Client: The target is a head-tail adaptor protein from Weeksellaceae: MLAREYNRLIEIWNKTHVPDGFGGNLPQDVFVKKIWAKITTNAGGKFIDFGIQQFVNPVVFSVRDKKNDISYTENYFIKYQGKQFFIKGINPKGLDKMELNLLCDEGKGL

The starting design is an 89-residue minibinder: SPEDEKDVDEFLGVENDAGVKWLTDFIKKFIKKNPGVDFEKLSNKELKKLFIKFIKKYAKDFDKDDFIDFVEKNGLDVALFIRRIARQQ

This is the structural model for those sequences.
Amino acid sequence: MLAREYNRLIEIWNKTHVPDGFGGNLPQDVFVKKIWAKITTNAGGKFIDFGIQQFVNPVVFSVRDKKNDISYTENYFIKYQGKQFFIKGINPKGLDKMELNLLCDEGKGL
Amino acid sequence: SPEDEKDVDEFLGVENDAGVKWLTDFIKKFIKKNPGVDFEKLSNKELKKLFIKFIKKYAKDFDKDDFIDFVEKNGLDVALFIRRIARQQ
Repeated sequence: MLAREYNRLIEIWNKTHVPDGFGGNLPQDVFVKKIWAKITTNAGGKFIDFGIQQFVNPVVFSVRDKKNDISYTENYFIKYQGKQFFIKGINPKGLDKMELNLLCDEGKGL
Repeated sequence: SPEDEKDVDEFLGVENDAGVKWLTDFIKKFIKKNPGVDFEKLSNKELKKLFIKFIKKYAKDFDKDDFIDFVEKNGLDVALFIRRIARQQ
């Protein structure tokens, strides 16, 4: 039996805004990259432990961050299987801190 | 072997996963770009090295270091999956 970790392909996206020409802004989502992740569903306990008390459908994406080339902020979100997951928390893990848990809430983009 | 096919099935997980479909198509390209290679005769180490070279050249829109790390961490599963696809071609 082979061990499985980080075997789901996700997309990292960044929400931006551009001027609409009328004094307002239009949302613009920018694709950043594809990465492999471990997905943990029903992650409400981890959200509560992290201090996040408001969520609808909590999911954790665990990713490797060897290059540390993305400073994940609230503007980043994940696309997976046609759904969007909005980052609510970032928790480093592992002894060398080269892995991150992205605590995300699946939904309508609250 | 039956155990190898079960291991590949567990690696692939759910049907119609977009990541599995992408990886399948990427592996089909890898096989086409290496005609005459007998993937059953290559060791897992040799096959992994060859696939990593392909990733470095052809995996656009990826964090290539992450993809290489995925192959190294899941190397036997990836090798078995490559061989499965090659037999189907």

How does it sit?

Consultant: A binder loop runs along a target strand, with D61 and D63 making backbone hydrogen bonds to the target's K34. The binder's L23, F62, F67 and F70 gather around the target's W36, while acidic residues on helix 4 meet the target's R4, R64, K66 and K67. Helices 1 and 2 reach the stretch around the target's R8. Every structure and outcome here is computed, and nothing about binding has been measured.

Client: What does D66K, in helix 4, do in the first round?

Consultant: It ranks lower than the start. D66 rests against the target's I35 and W36 and hydrogen-bonds to the W36 backbone. Lysine cannot accept that bond and brings positive charge toward a basic surface, which may be why the variant has no reliable placement.

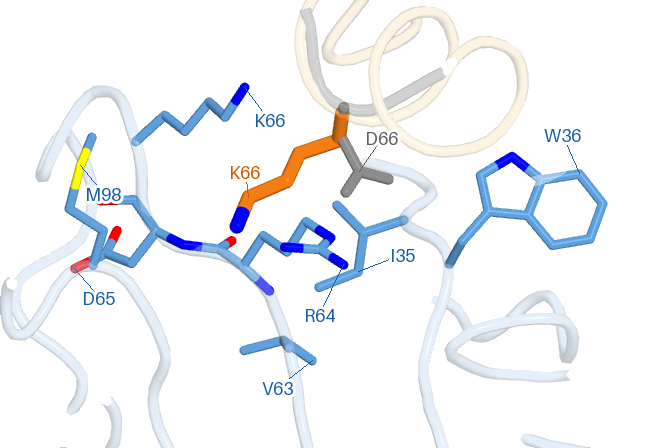
D66K laid onto the earlier pose near the target's I35, W36 and R64, with the old side chain gray, the new one orange and target residues blue. The close-ups each come from a single predicted structure, whose polar contacts are dashed; the description keeps to bonds found in a majority of the models.

Client: And G19Y in helix 2 with F70H in helix 4?

Consultant: The pair comes out behind in the prediction. G19 only grazes the target's L9 and W36, while F70 lies against its N7 and W36. The variant finds no clear pose. Tyrosine may crowd the interface, or the more polar histidine may cover W36 poorly, but their effects cannot be separated.

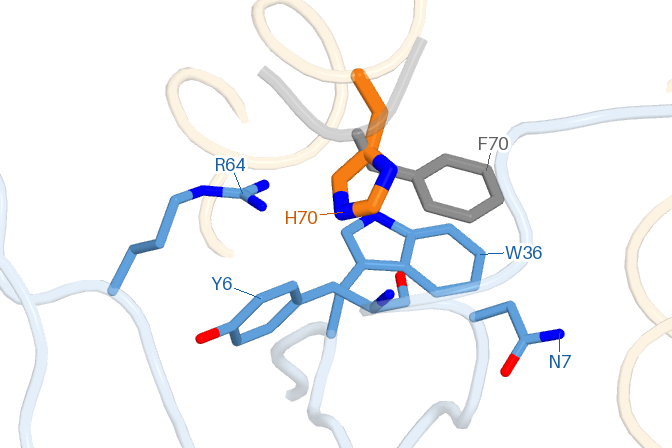
F70H beside the target's N7 and W36.

Client: How does D17A, in helix 2, fare?

Consultant: It ranks below the start. D17 forms a salt bridge with the target's R8 and hydrogen bonds with its Y80 and Q81. Alanine's methyl group offers neither, and the docking becomes uncertain, suggesting that these polar links help hold the starting arrangement.

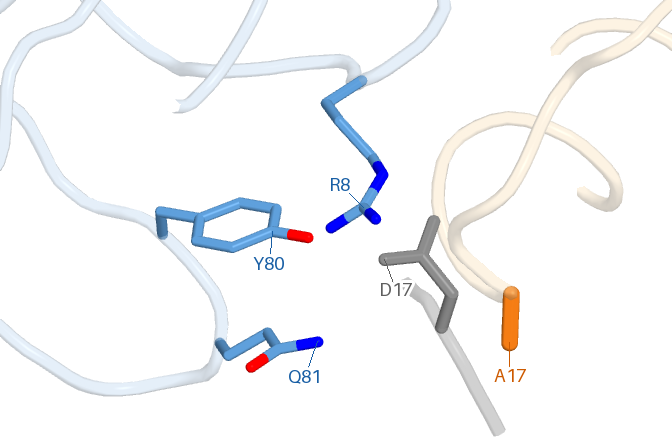
D17A with the target's R8, Y80 and Q81.

Client: What about D7F in helix 1 together with D63H in the loop?

Consultant: The prediction puts them behind. D7 has a backbone hydrogen bond with the target's R4, and D63 a salt bridge with its K33. Mostly neutral histidine would probably weaken that bridge, but with two replacements and no dependable pose, the cause stays open.

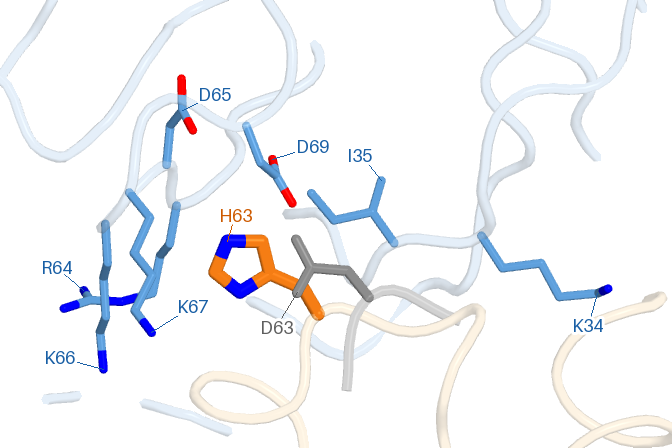
D63H near the target's K34, I35, K67 and D69.

Client: Suppose D7F comes with D17L instead?

Consultant: That also ranks lower, with no settled position on the target. Leucine, like alanine, cannot reproduce D17's polar contacts to the target's R8, Y80 and Q81. D7F never appears alone, so its own effect is unknown.

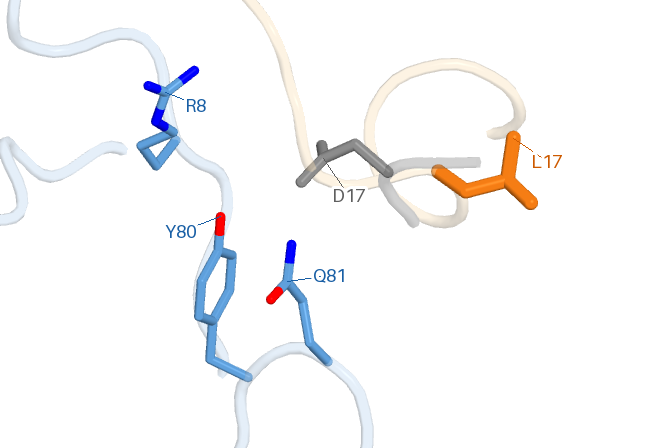
D17L alongside the target's R8, Y80 and Q81.

Client: What happens with D63Y alone?

Consultant: It comes out behind the start, and its pose is unresolved. Tyrosine removes a negative charge close to the target's D69, but also gives up the salt bridge to its K33. Losing the bridge, or fitting a bulky ring beside the paired backbones, plausibly costs more than the relief gains.

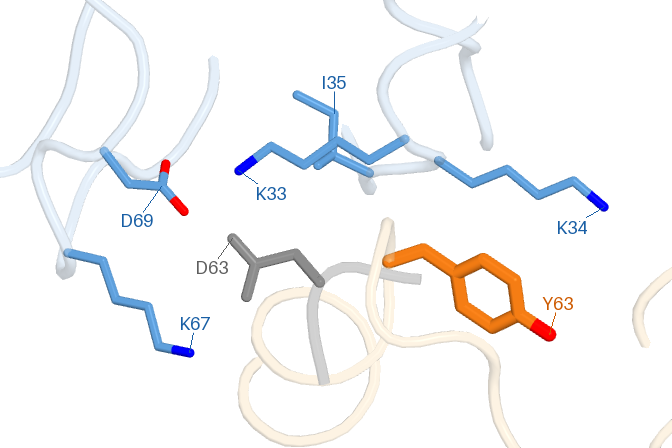
D63Y laid onto the earlier pose by the target's K33, K34 and D69.

Client: How do F67L and L76G, both in helix 4, compare?

Consultant: They rank lower, so the start remains the running best. F67 touches the target's W36, whereas L76 has no consistent target contact. The variant cannot be placed reliably. Leucine may cover W36 less well, and glycine may loosen the helix; either could contribute.

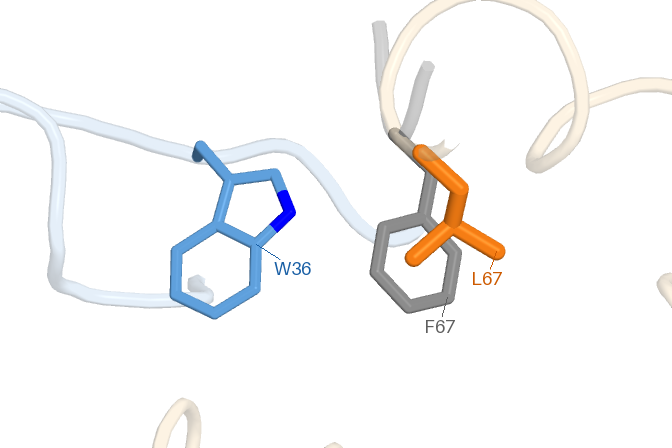
F67L next to the target's W36.

Client: What does E15L, in the loop after helix 1, do?

Consultant: It comes out far ahead in the prediction and becomes the running best. E15 has no lasting contact, but leucine settles against the target's N7 and W36, and the pose shifts. The binder's N16 now lies against the target's R8 and L9 and hydrogen-bonds to the L9 backbone, while D17 loses its links to the target's R8 and Y80. A nonpolar side chain beside the tryptophan, along with the new backbone bond, seems to more than repay those losses.

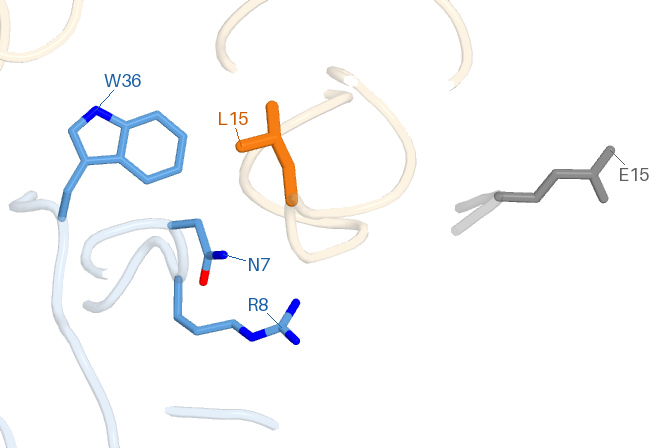
E15L with the old binder laid onto the new pose, showing the target's N7, R8 and W36.

Client: With L15 carried forward, what about the binder's D69E in helix 4?

Consultant: This ranks higher and is kept. In the running best, the aspartate bridges to the target's R64. Glutamate, one carbon longer, lies along R64 and forms a salt bridge with the target's K66 instead. The binder's D65 also regains its bridge to the target's K67, though D77 loses its own to the target's R4. The extra reach appears to suit this basic patch.

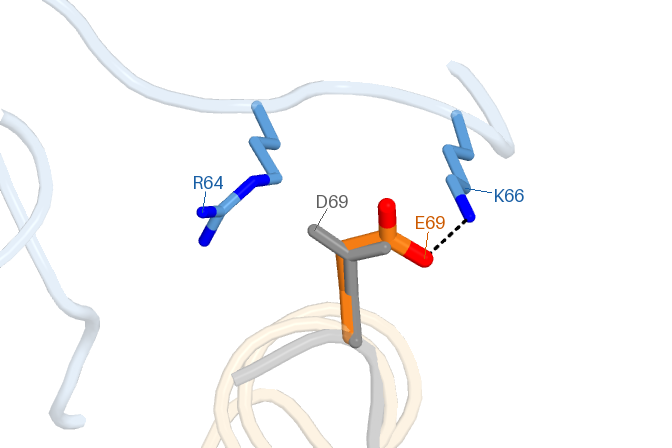
D69E with the target's R64 and K66.

Client: And D63W combined with F70L?

Consultant: They fall far behind the running best. D63 contacts the target's K33 and I35, and F70 covers its W36; no trustworthy pose remains afterward. This fits the other aromatic replacements at position 63, which also remove the charge facing K33, but losing the ring at 70 may matter too.

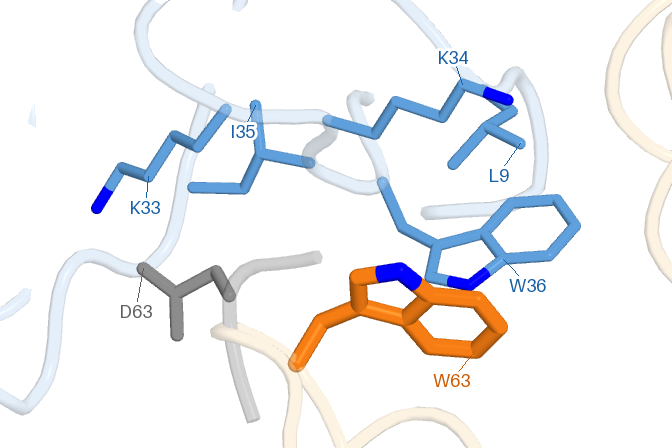
D63W near the target's K33, K34 and I35.

Client: Where does the loop replacement F62E land?

Consultant: Far lower. F62 nestles among the target's L9, K34, I35 and W36. Glutamate would put a charge against largely nonpolar surface, where shedding water is costly, a likely reason the variant has no clear docking.

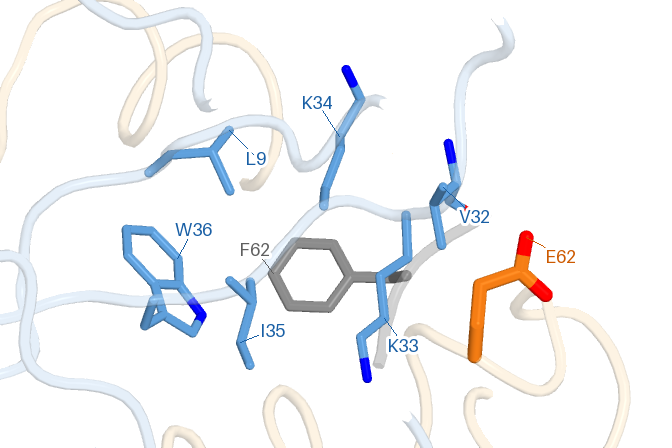
F62E laid onto the earlier pose among the target's L9, K34, I35 and W36.

Client: What about its neighbour, D61Y?

Consultant: That comes out far behind as well. D61 leans on the target's F31 and pairs its backbone with the target's K34. Tyrosine could in principle do both, yet the pose becomes uncertain, so the contacts do not explain the result. Perhaps the small aspartate helps shape the loop.

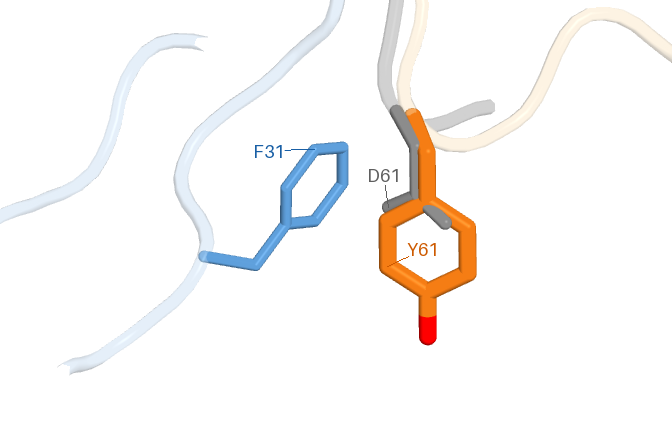
D61Y beside the target's F31.

Client: How does the round with A18G in helix 2 and D66A in helix 4 go?

Consultant: It ranks far lower, without a convincing placement. A18 merely brushes the target's L9. D66 by now has a salt bridge to the target's R64 as well as its bond to the W36 backbone, and alanine can supply neither. That is a plausible cause, although glycine could also destabilize helix 2.

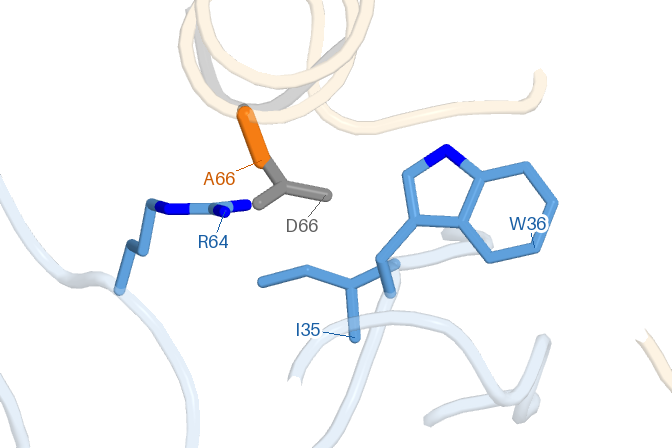
D66A laid onto the earlier pose with the target's I35, W36 and R64.

Client: What about F62I in the loop with K73D in helix 4?

Consultant: Together they come out ahead, and both join the running best. Isoleucine stays nonpolar but keeps only the contact with the target's K34, and the binder's N16 stops packing against the target's L9. K73 has no steady partner, whereas D73 forms a salt bridge with the target's R64. The better charge match may outweigh the reduced packing, but neither replacement is tested alone.

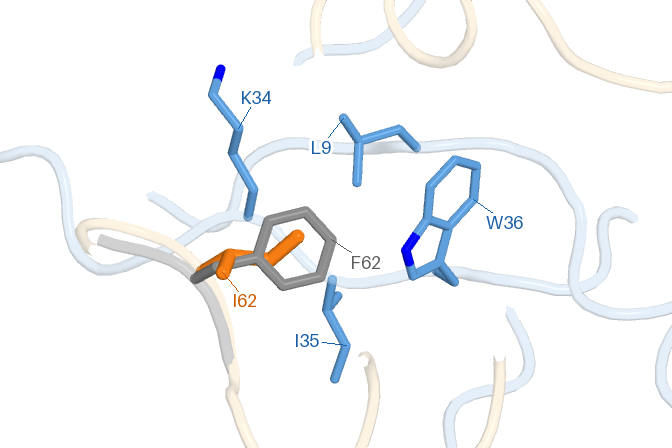
F62I with the target's L9, K34, I35 and W36.

Client: How does W22F, in helix 2, rank?

Consultant: About level, so W22 stays. Tryptophan touches the target's L9 and K34, and phenylalanine keeps only L9. The binder's L15 and D65 also lose their packing against the target's W36 and K67, respectively. These losses do not show in the ranking, so a smaller aromatic ring seems adequate here.

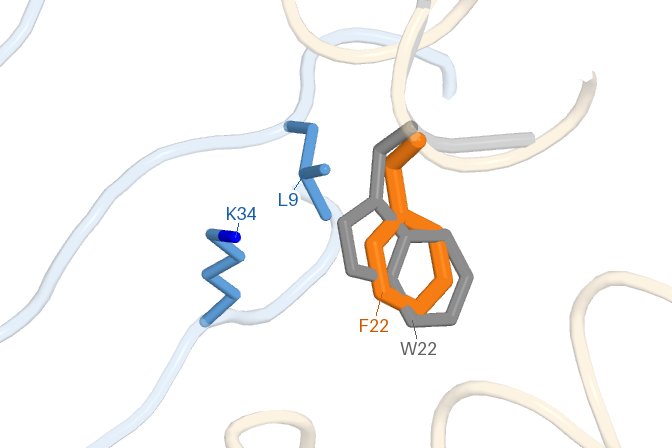
W22F near the target's L9 and K34.

Client: And A18E, in the same helix?

Consultant: The prediction is essentially unchanged, and A18 is retained. Both side chains only skim the target's L9, and glutamate gains no partner, which suggests a peripheral position. Small rearrangements around the binder's D63 and D65 have no evident net effect.

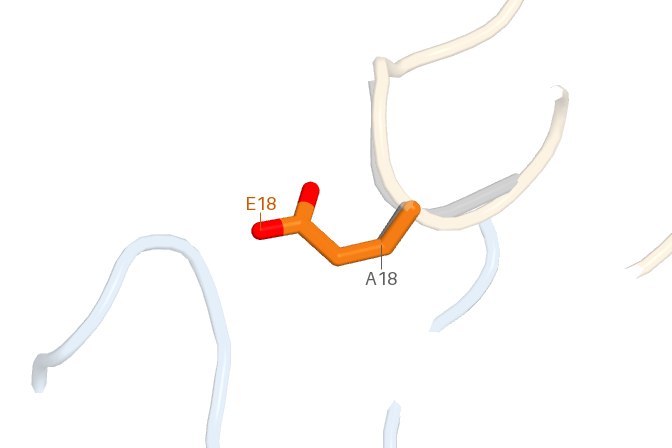
A18E, with no target residue close enough to be drawn.

Client: Which design ranks highest overall?

Consultant: The one carrying E15L, F62I, D69E and K73D: SPEDEKDVDEFLGVLNDAGVKWLTDFIKKFIKKNPGVDFEKLSNKELKKLFIKFIKKYAKDIDKDDFIEFVEDNGLDVALFIRRIARQQ

It comes out far ahead of the start, with a confidently predicted interface.

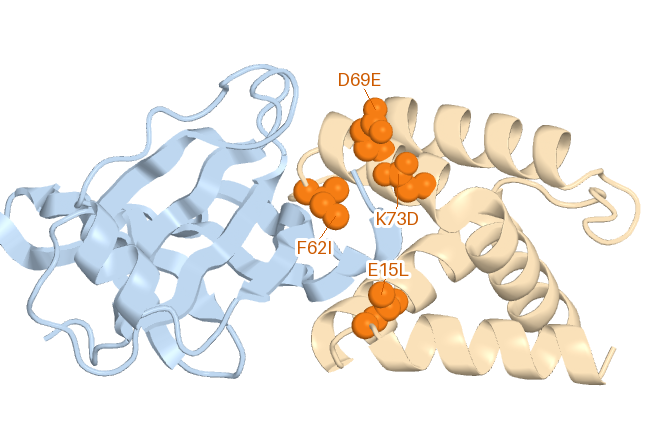
The whole final complex, with the target pale blue, the binder pale orange and side chains that differ from the start as orange spheres.

Client: So what does this target want from a binder?

Consultant: The predictions favor nonpolar cover over the target's N7, L9 and W36. Leucine at binder position 15 has the clearest support. F70 also covers W36, though it is only ever replaced alongside another residue, and either tryptophan or phenylalanine serves at 22.

They also favor a loop paired with the backbone of the target's K34, with aspartates at 61 and 63 flanking a hydrophobic residue at 62. On helix 4, they favor acidic side chains facing the target's R64, K66 and K67: D65, E69, D73 and D66, which also bonds to the target's W36 backbone.

They disfavor aromatic rings at 61 or 63, glutamate at 62 and lysine at 66. Glycine introduced into helices also warrants caution, although that evidence comes only from paired replacements.